A minibinder against an HsdR N-terminal domain-containing protein

The target was a type I restriction enzyme HsdR N-terminal domain-containing protein from Saprospiraceae, possibly represented by a single domain.

Target sequence: MPLVFDLLPFARQLDFKYVNGEQRLFDLTRKTYLKVSPEEIVRQSLILKLVNDFSFPISRMKSEYEIYNNQLVKRIDLLIYNRKGMPLMIIETKAPSIKLNQKAIDQVVFYNNVIFAPWLMVANGSEALLASIDFETGKTTEFFEFPNNLNKL

Starting minibinder sequence: MEELRELARELREAAERRDVGEIAKANQPLYVALILAMGSSDVDYEKAREVVRQAMKVFRLLREGAPPEEIAREAIRLAELALKLVEEEEARQ

The predicted pose of the binder on its target:
Amino acid sequence: MPLVFDLLPFARQLDFKYVNGEQRLFDLTRKTYLKVSPEEIVRQSLILKLVNDFSFPISRMKSEYEIYNNQLVKRIDLLIYNRKGMPLMIIETKAPSIKLNQKAIDQVVFYNNVIFAPWLMVANGSEALLASIDFETGKTTEFFEFPNNLNKL
Amino acid sequence: MEELRELARELREAAERRDVGEIAKANQPLYVALILAMGSSDVDYEKAREVVRQAMKVFRLLREGAPPEEIAREAIRLAELALKLVEEEEARQ
Repeated sequence: MPLVFDLLPFARQLDFKYVNGEQRLFDLTRKTYLKVSPEEIVRQSLILKLVNDFSFPISRMKSEYEIYNNQLVKRIDLLIYNRKGMPLMIIETKAPSIKLNQKAIDQVVFYNNVIFAPWLMVANGSEALLASIDFETGKTTEFFEFPNNLNKL
Repeated sequence: MEELRELARELREAAERRDVGEIAKANQPLYVALILAMGSSDVDYEKAREVVRQAMKVFRLLREGAPPEEIAREAIRLAELALKLVEEEEARQ
């Protein structure tokens, strides 16, 4: 059951420019202009919300985090670290055309077996599925509001 | 939803003036807002998709340098679709 995670307030704040007649969107984490897509719009808007509403510094965010088992297995959309430099939250962004469901969160749980972040999130532009994971039992707990003070851990 | 209403009104005003530069400036954040709103489970996906498709048409016409009257006409249609989407969403509350 998704929670409201509204990114609309950030619609005017995205940084676009033209490169060779095509629009590009600035990636706050890598400081470079990327090809525009609905999913990238969601990702950059989400980064702005995390910074502005929840006080996560960009320096604790890593986009396109790569997981290997001999070869590249998965590229994680966004990984958030705590103050000690340990994984705090895995975030997968989806294009708004993709409705959030249990399969999306199950996919994140699968990849978290390598990362061990206690928080898991799947977001589109208006809603999110947010869960914590208990590593002793493997069970997830769904949350219906973003927890306060995660940035302080 | 108020952000979407404001953006749609800005686009309509620019289009009524046939100001291609202002249409382009207004179309960008409106497209972003539509993309972000489309993820809501409360929004009618097919209607939102129609509005997004219209925003992409306006971008295409801008990129191709279409006549200002054509760009303005399609931008007015976009603004009207976006405002209708907002009204329908507010009615469901």

All structures and binding outcomes described here were computed, and none was measured experimentally.

In the first trial, the Ile35→Lys variant, assessed against the target, showed a large loss in predicted affinity relative to the starting design. Ile35, in the binder's second helix, had rested against target Pro38, Ile41 and Pro96. With lysine there, the complex could not be modeled reliably, probably because this nonpolar patch offered nothing to compensate a buried charge. The starting design remained the parent, the design on which further substitutions were made.

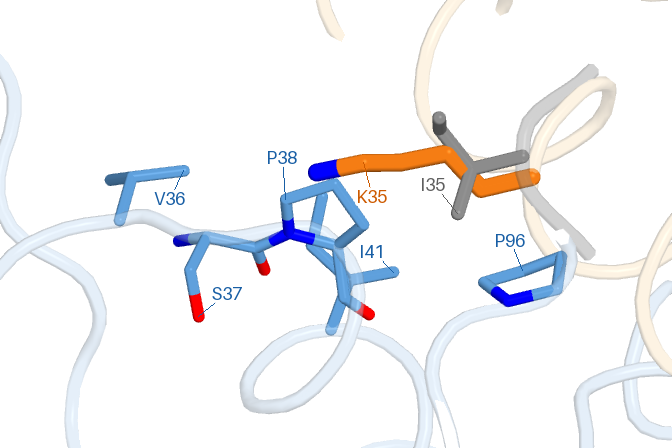
Ile35→Lys laid onto the parent's pose, with the old side chain gray, the new one orange, and target Val36, Ser37, Pro38, Ile41 and Pro96 blue. Dashes in these pictures mark polar contacts in a single prediction; the text counts only contacts that most of the models share.

For the Glu3→Lys/Met38→Glu/Arg63→Phe variant, predicted affinity improved greatly. In the first helix, Glu3 had lain against target Pro9, whereas Lys3 met target Leu8. In the second, a marginal contact between Met38 and target Pro96 gave way to an equally faint one between Glu38 and target Ser97. In the third, Arg63 had only grazed target Gly21, but Phe63 packed against target Tyr18, a plausible aromatic pairing.

The binder also shifted. Its Gln28 exchanged a hydrogen bond to target Gln23 for bonds to the backbone of target Ala11 and Leu14, and its Lys25 gained a backbone hydrogen bond with target Arg12. Binder Leu7 and Leu36 lost contact with target Arg12 and Ile41, respectively. This trial could not apportion credit among the substitutions, and all three passed into the new parent.

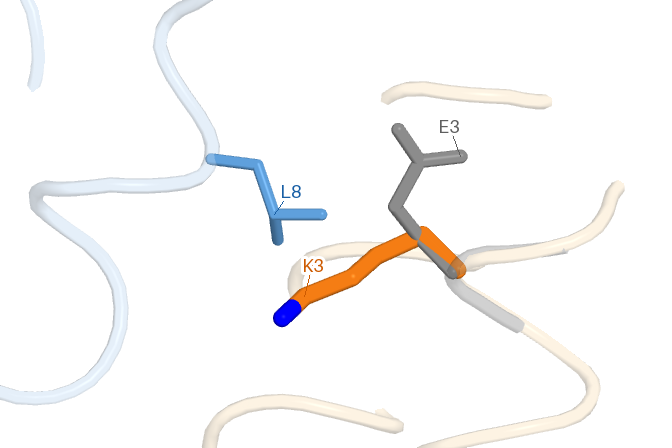
Glu3→Lys beside target Leu8, with the old binder laid onto the new pose.

The predicted effect of Tyr31→His on binding was strongly negative. Tyr31, in the second helix, had packed against target Phe16, Gln23 and Ile41 while hydrogen bonding to Gln23. Histidine kept the hydrogen bond but lost the packing, and contacts elsewhere rearranged, with binder Leu36 leaving target Leu7 for Ile41 and Pro96. The hydrogen bond alone was evidently insufficient, and the larger, less polar ring seemed to matter. Tyrosine was retained.

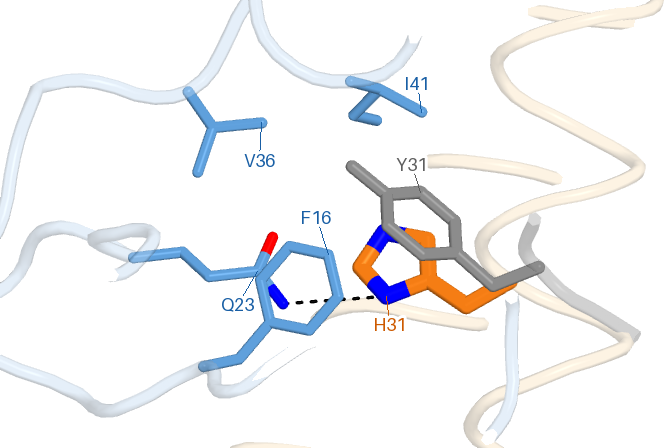
Tyr31→His with target Phe16, Gln23, Val36 and Ile41.

The Phe59→Leu variant was predicted to be a weaker binder than the parent and was set aside. From the third helix, Phe59 had packed against target Phe16 and Tyr18, while leucine merely brushed target Tyr18 and Gln23. Hydrophobicity was conserved, so the loss probably reflected the reach and flat face that phenylalanine offered these aromatic strand residues.

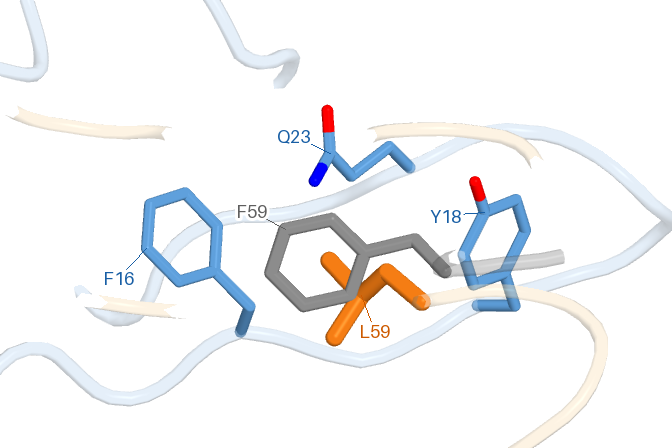
Phe59→Leu with target Phe16, Tyr18 and Gln23.

The Ile35→Pro variant showed a large loss in predicted affinity and was discarded. The packing of isoleucine against target Pro38 and Ile41 gave way to no dependable model of the complex. Although nonpolar, proline has a short reach and lacks the amide hydrogen needed within a helix, so it may have both vacated the patch and distorted the binder.

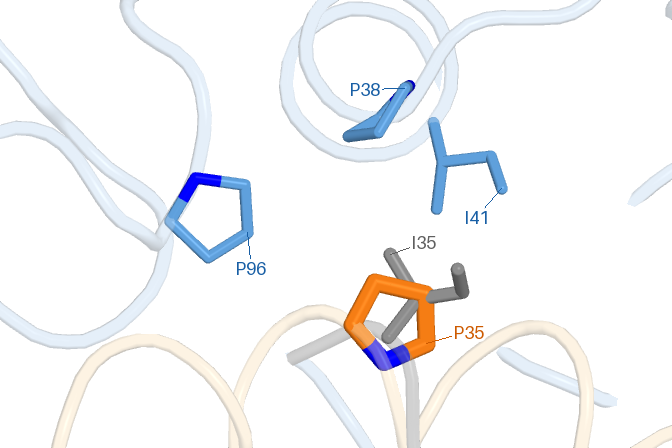
Ile35→Pro laid onto the parent's pose, with target Pro38, Ile41 and Pro96.

For the Tyr45→Glu variant, predicted affinity held about steady. This third-helix tyrosine had contacted target Ser97 in the starting design, but in the parent's shifted pose it had no persistent partner, and glutamate found none either. That probably explained why so large a chemical change was tolerated. The parent was unchanged.

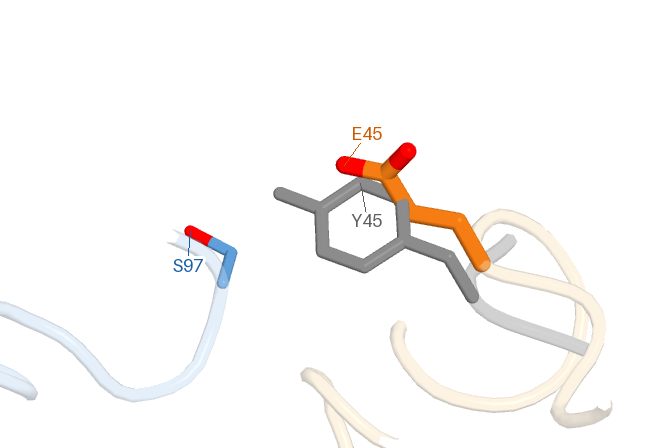
Tyr45→Glu near target Ser97.

The predicted effect of Glu38→Met, which restored the starting residue, was negative. Glu38 had only skimmed target Ser97, and methionine made no lasting contact. The reversal suggested that glutamate contributed to the earlier three-substitution gain, although such sparse contacts did not explain how. Glu38 stayed.

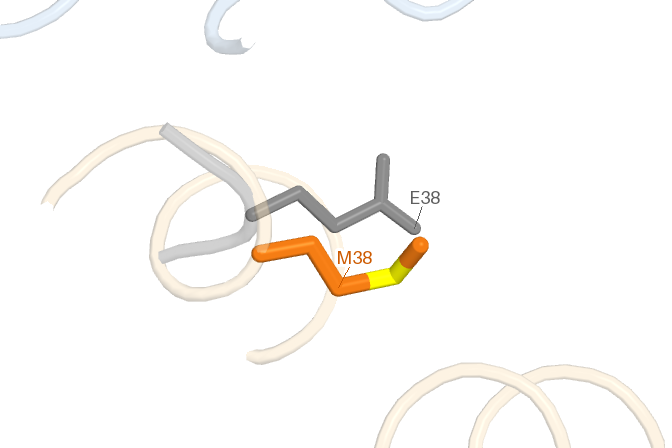
Glu38→Met, with no target residue close enough to be drawn.

The Val32→Ala variant was modeled as a much weaker binder than the parent. Val32, in the second helix, had nestled among target Ala11, Leu14 and Phe16, and with alanine no trustworthy binding arrangement emerged. Since alanine suits helices well, the likelier cause was the removal of methyl groups that had filled this hydrophobic site. Valine was kept.

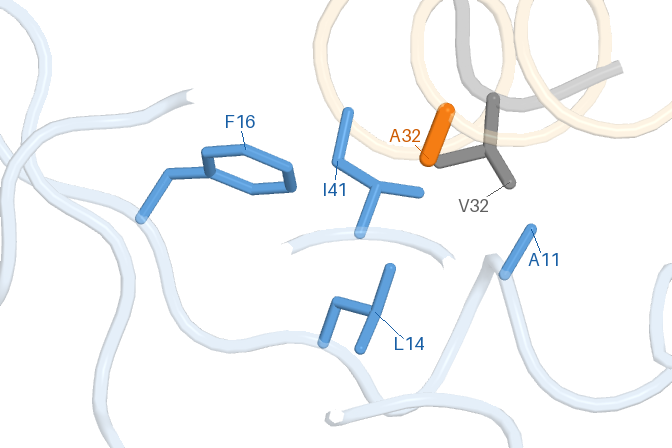
Val32→Ala with target Ala11, Leu14, Phe16 and Ile41.

The Ile35→His variant showed a large loss in predicted affinity and was not adopted. Where isoleucine had met target Pro38 and Ile41, histidine left the binder's placement uncertain. A flat, polar ring was presumably a poor replacement for a branched hydrocarbon on this surface.

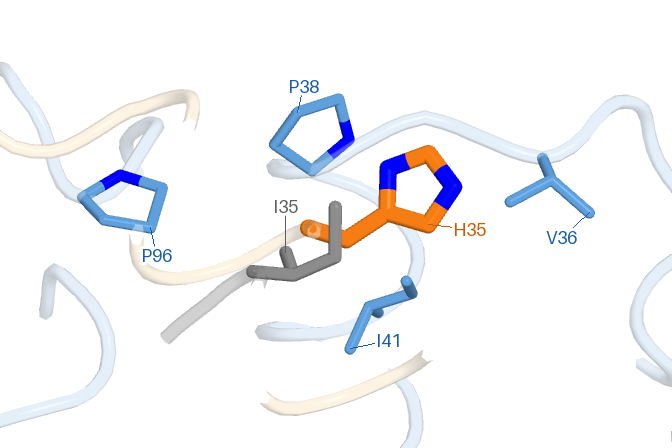
Ile35→His with target Val36, Pro38, Ile41 and Pro96.

For the Lys3→Glu/Phe63→Arg/Leu78→Ala variant, predicted affinity declined sharply. Lys3 had packed against target Leu8, whereas glutamate only grazed Leu8 and Pro9. Position 63 traded target Tyr18 for Gly21, and position 78, in the fourth helix, had no consistent target contact with either residue. The binder shifted again, regaining some starting contacts while its Gln28 and Lys25 lost the hydrogen bonds they had acquired. This suggested that Lys3, Phe63 or both supported the parent's pose, but an effect of Ala78 on the binder's fold could not be excluded. None of the three was kept.

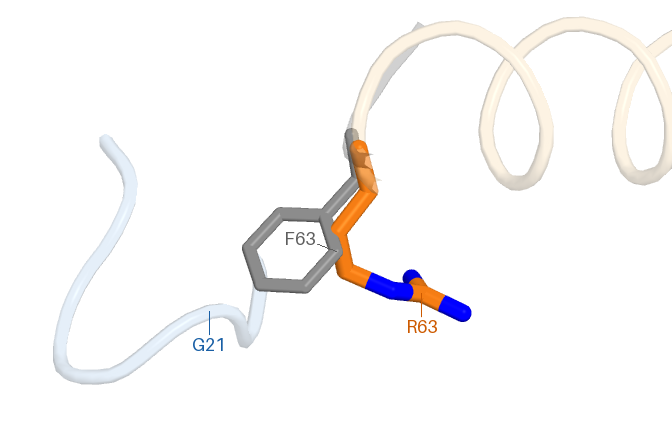
Phe63→Arg beside target Gly21, with the old binder laid onto the new pose.

The predicted effect of Pro29→Val on binding was positive. Pro29, in the second helix, had packed against target Arg12. Valine preserved that contact and added target Ala11, while binder Leu36 gained target Leu8. The improvement came despite the loss of the salt bridge from binder Glu10 to target Arg12, the backbone hydrogen bond between binder Lys25 and that arginine, and the contact of binder Phe59 with target Phe16. Closer nonpolar packing along the target helix, perhaps helped by a more regular binder backbone, apparently outweighed them. This variant became the parent.

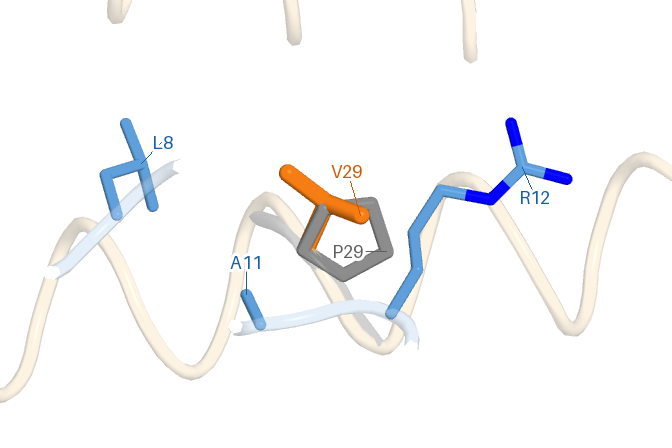
Pro29→Val with target Leu8, Ala11 and Arg12.

The Met56→Glu variant, built from this new parent, was predicted to be neither appreciably stronger nor weaker. Both side chains at this third-helix position lay at the fringe of target Tyr18 and Gln23, where a charge could probably remain solvated. Methionine was left in place.

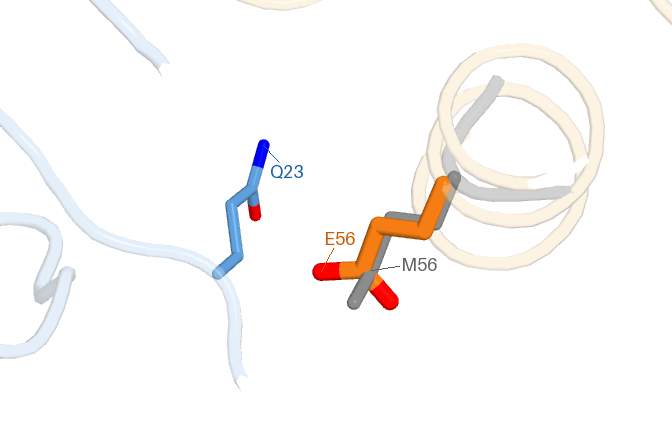
Met56→Glu near target Gln23.

The Lys25→Glu/Leu36→Val/Phe59→Leu variant showed a large loss in predicted affinity and was dropped. In the parent, Lys25 had lightly touched target Arg12, Leu36 had packed against target Leu7 and Leu8, and Phe59 against target Tyr18. The variant gave no reliable complex. Leucine at 59 had already been unfavorable in an earlier parent, and valine at 36 may have been too short to reach its partners, but the individual effects could not be separated.

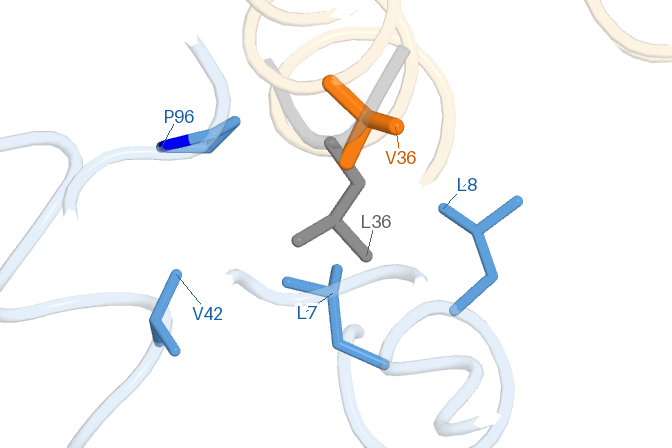
Leu36→Val with target Leu7, Leu8, Val42 and Pro96.

For the Leu36→Gln variant, predicted affinity fell steeply. Leu36, in the second helix, had engaged target Leu7 and Leu8, and glutamine left the binding mode unresolved. The two side chains are broadly similar in size, so the likely penalty was placing a polar amide against leucines that could not hydrogen bond with it. Leu36 was retained.

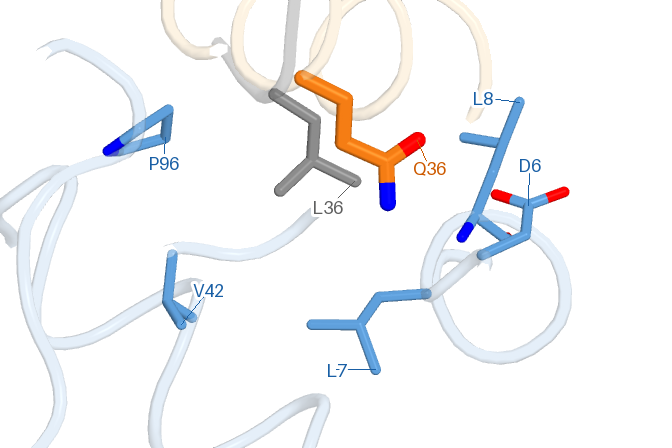
Leu36→Gln laid onto the parent's pose, with target Asp6, Leu7, Leu8, Val42 and Pro96.

The predicted effect of Lys25→Gln on binding was essentially neutral. Lysine and glutamine at this second-helix position each made only a glancing contact with target Arg12. Removing a positive charge near the arginine brought no clear benefit, perhaps because the site was exposed to water. The parent stood.

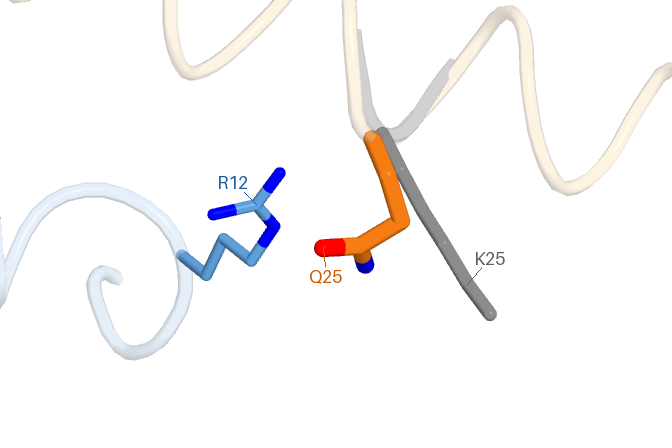
Lys25→Gln near target Arg12.

The Ile35→His variant, this time built from the parent carrying Val29, was predicted to be the weaker binder, though by less than before. A complex could now be modeled, in which histidine kept isoleucine's contacts with target Pro38 and Ile41 and added target Val36. Binder Tyr31 and Met56 gained packing, but Tyr31 lost its hydrogen bond to target Gln23, and binder Leu36 moved from target Leu7 to Ile41. Val29 may have helped the interface accommodate the ring, yet the added contacts did not make up for an apparently poorer fit. Isoleucine was kept.

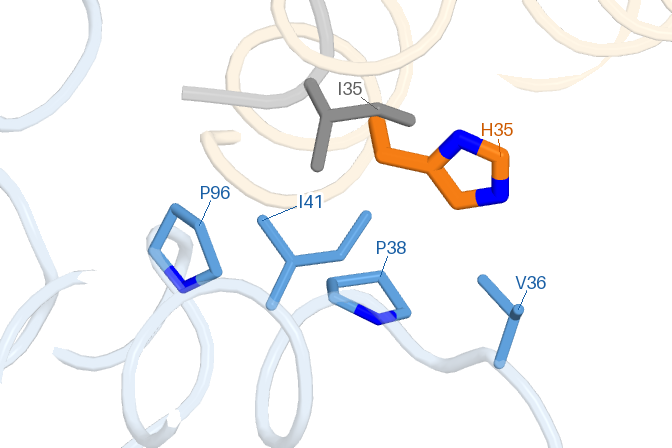
Ile35→His with target Val36, Pro38, Ile41 and Pro96.

The best design overall carried Glu3→Lys/Pro29→Val/Met38→Glu/Arg63→Phe. It was predicted to bind far better than the starting design, and its interface was modeled with confidence.

Final sequence: MEKLRELARELREAAERRDVGEIAKANQVLYVALILAEGSSDVDYEKAREVVRQAMKVFRLLFEGAPPEEIAREAIRLAELALKLVEEEEARQ

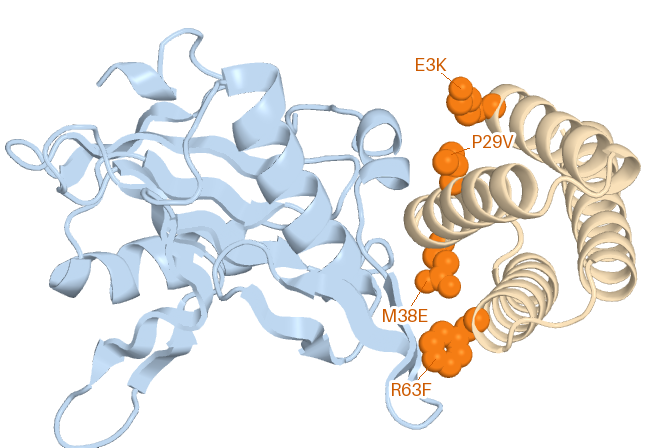
The final complex, with the target pale blue, the binder pale orange, and side chains that differ from the start shown as orange spheres.

The predictions favored a binder whose second helix presented a closely fitted nonpolar face: Val32 against target Ala11, Leu14 and Phe16, Ile35 against target Pro38 and Ile41, and Leu36 against target Leu7 and Leu8. Valine was preferred to proline at 29, beside target Ala11 and Arg12. Tyr31 supplied both a broad ring for target Phe16 and Ile41 and a hydrogen bond to target Gln23, while Gln28, never itself varied, bonded to the target backbone. From the third helix, aromatic residues at 59 and 63 met target Tyr18. The evidence for Phe63, like that for Lys3 against target Leu8, came only from combined substitutions. Glutamate was favored over methionine at 38 for unclear reasons, and binder positions 25, 45 and 56 tolerated polar replacements without clear gain.

The changes to avoid, according to the models, were charged or polar side chains at 35, an amide at 36, proline at 35, and smaller side chains at 31, 32 or 59. Preserving nonpolar fit at the center of the interface appeared to matter more than keeping the salt bridge to target Arg12.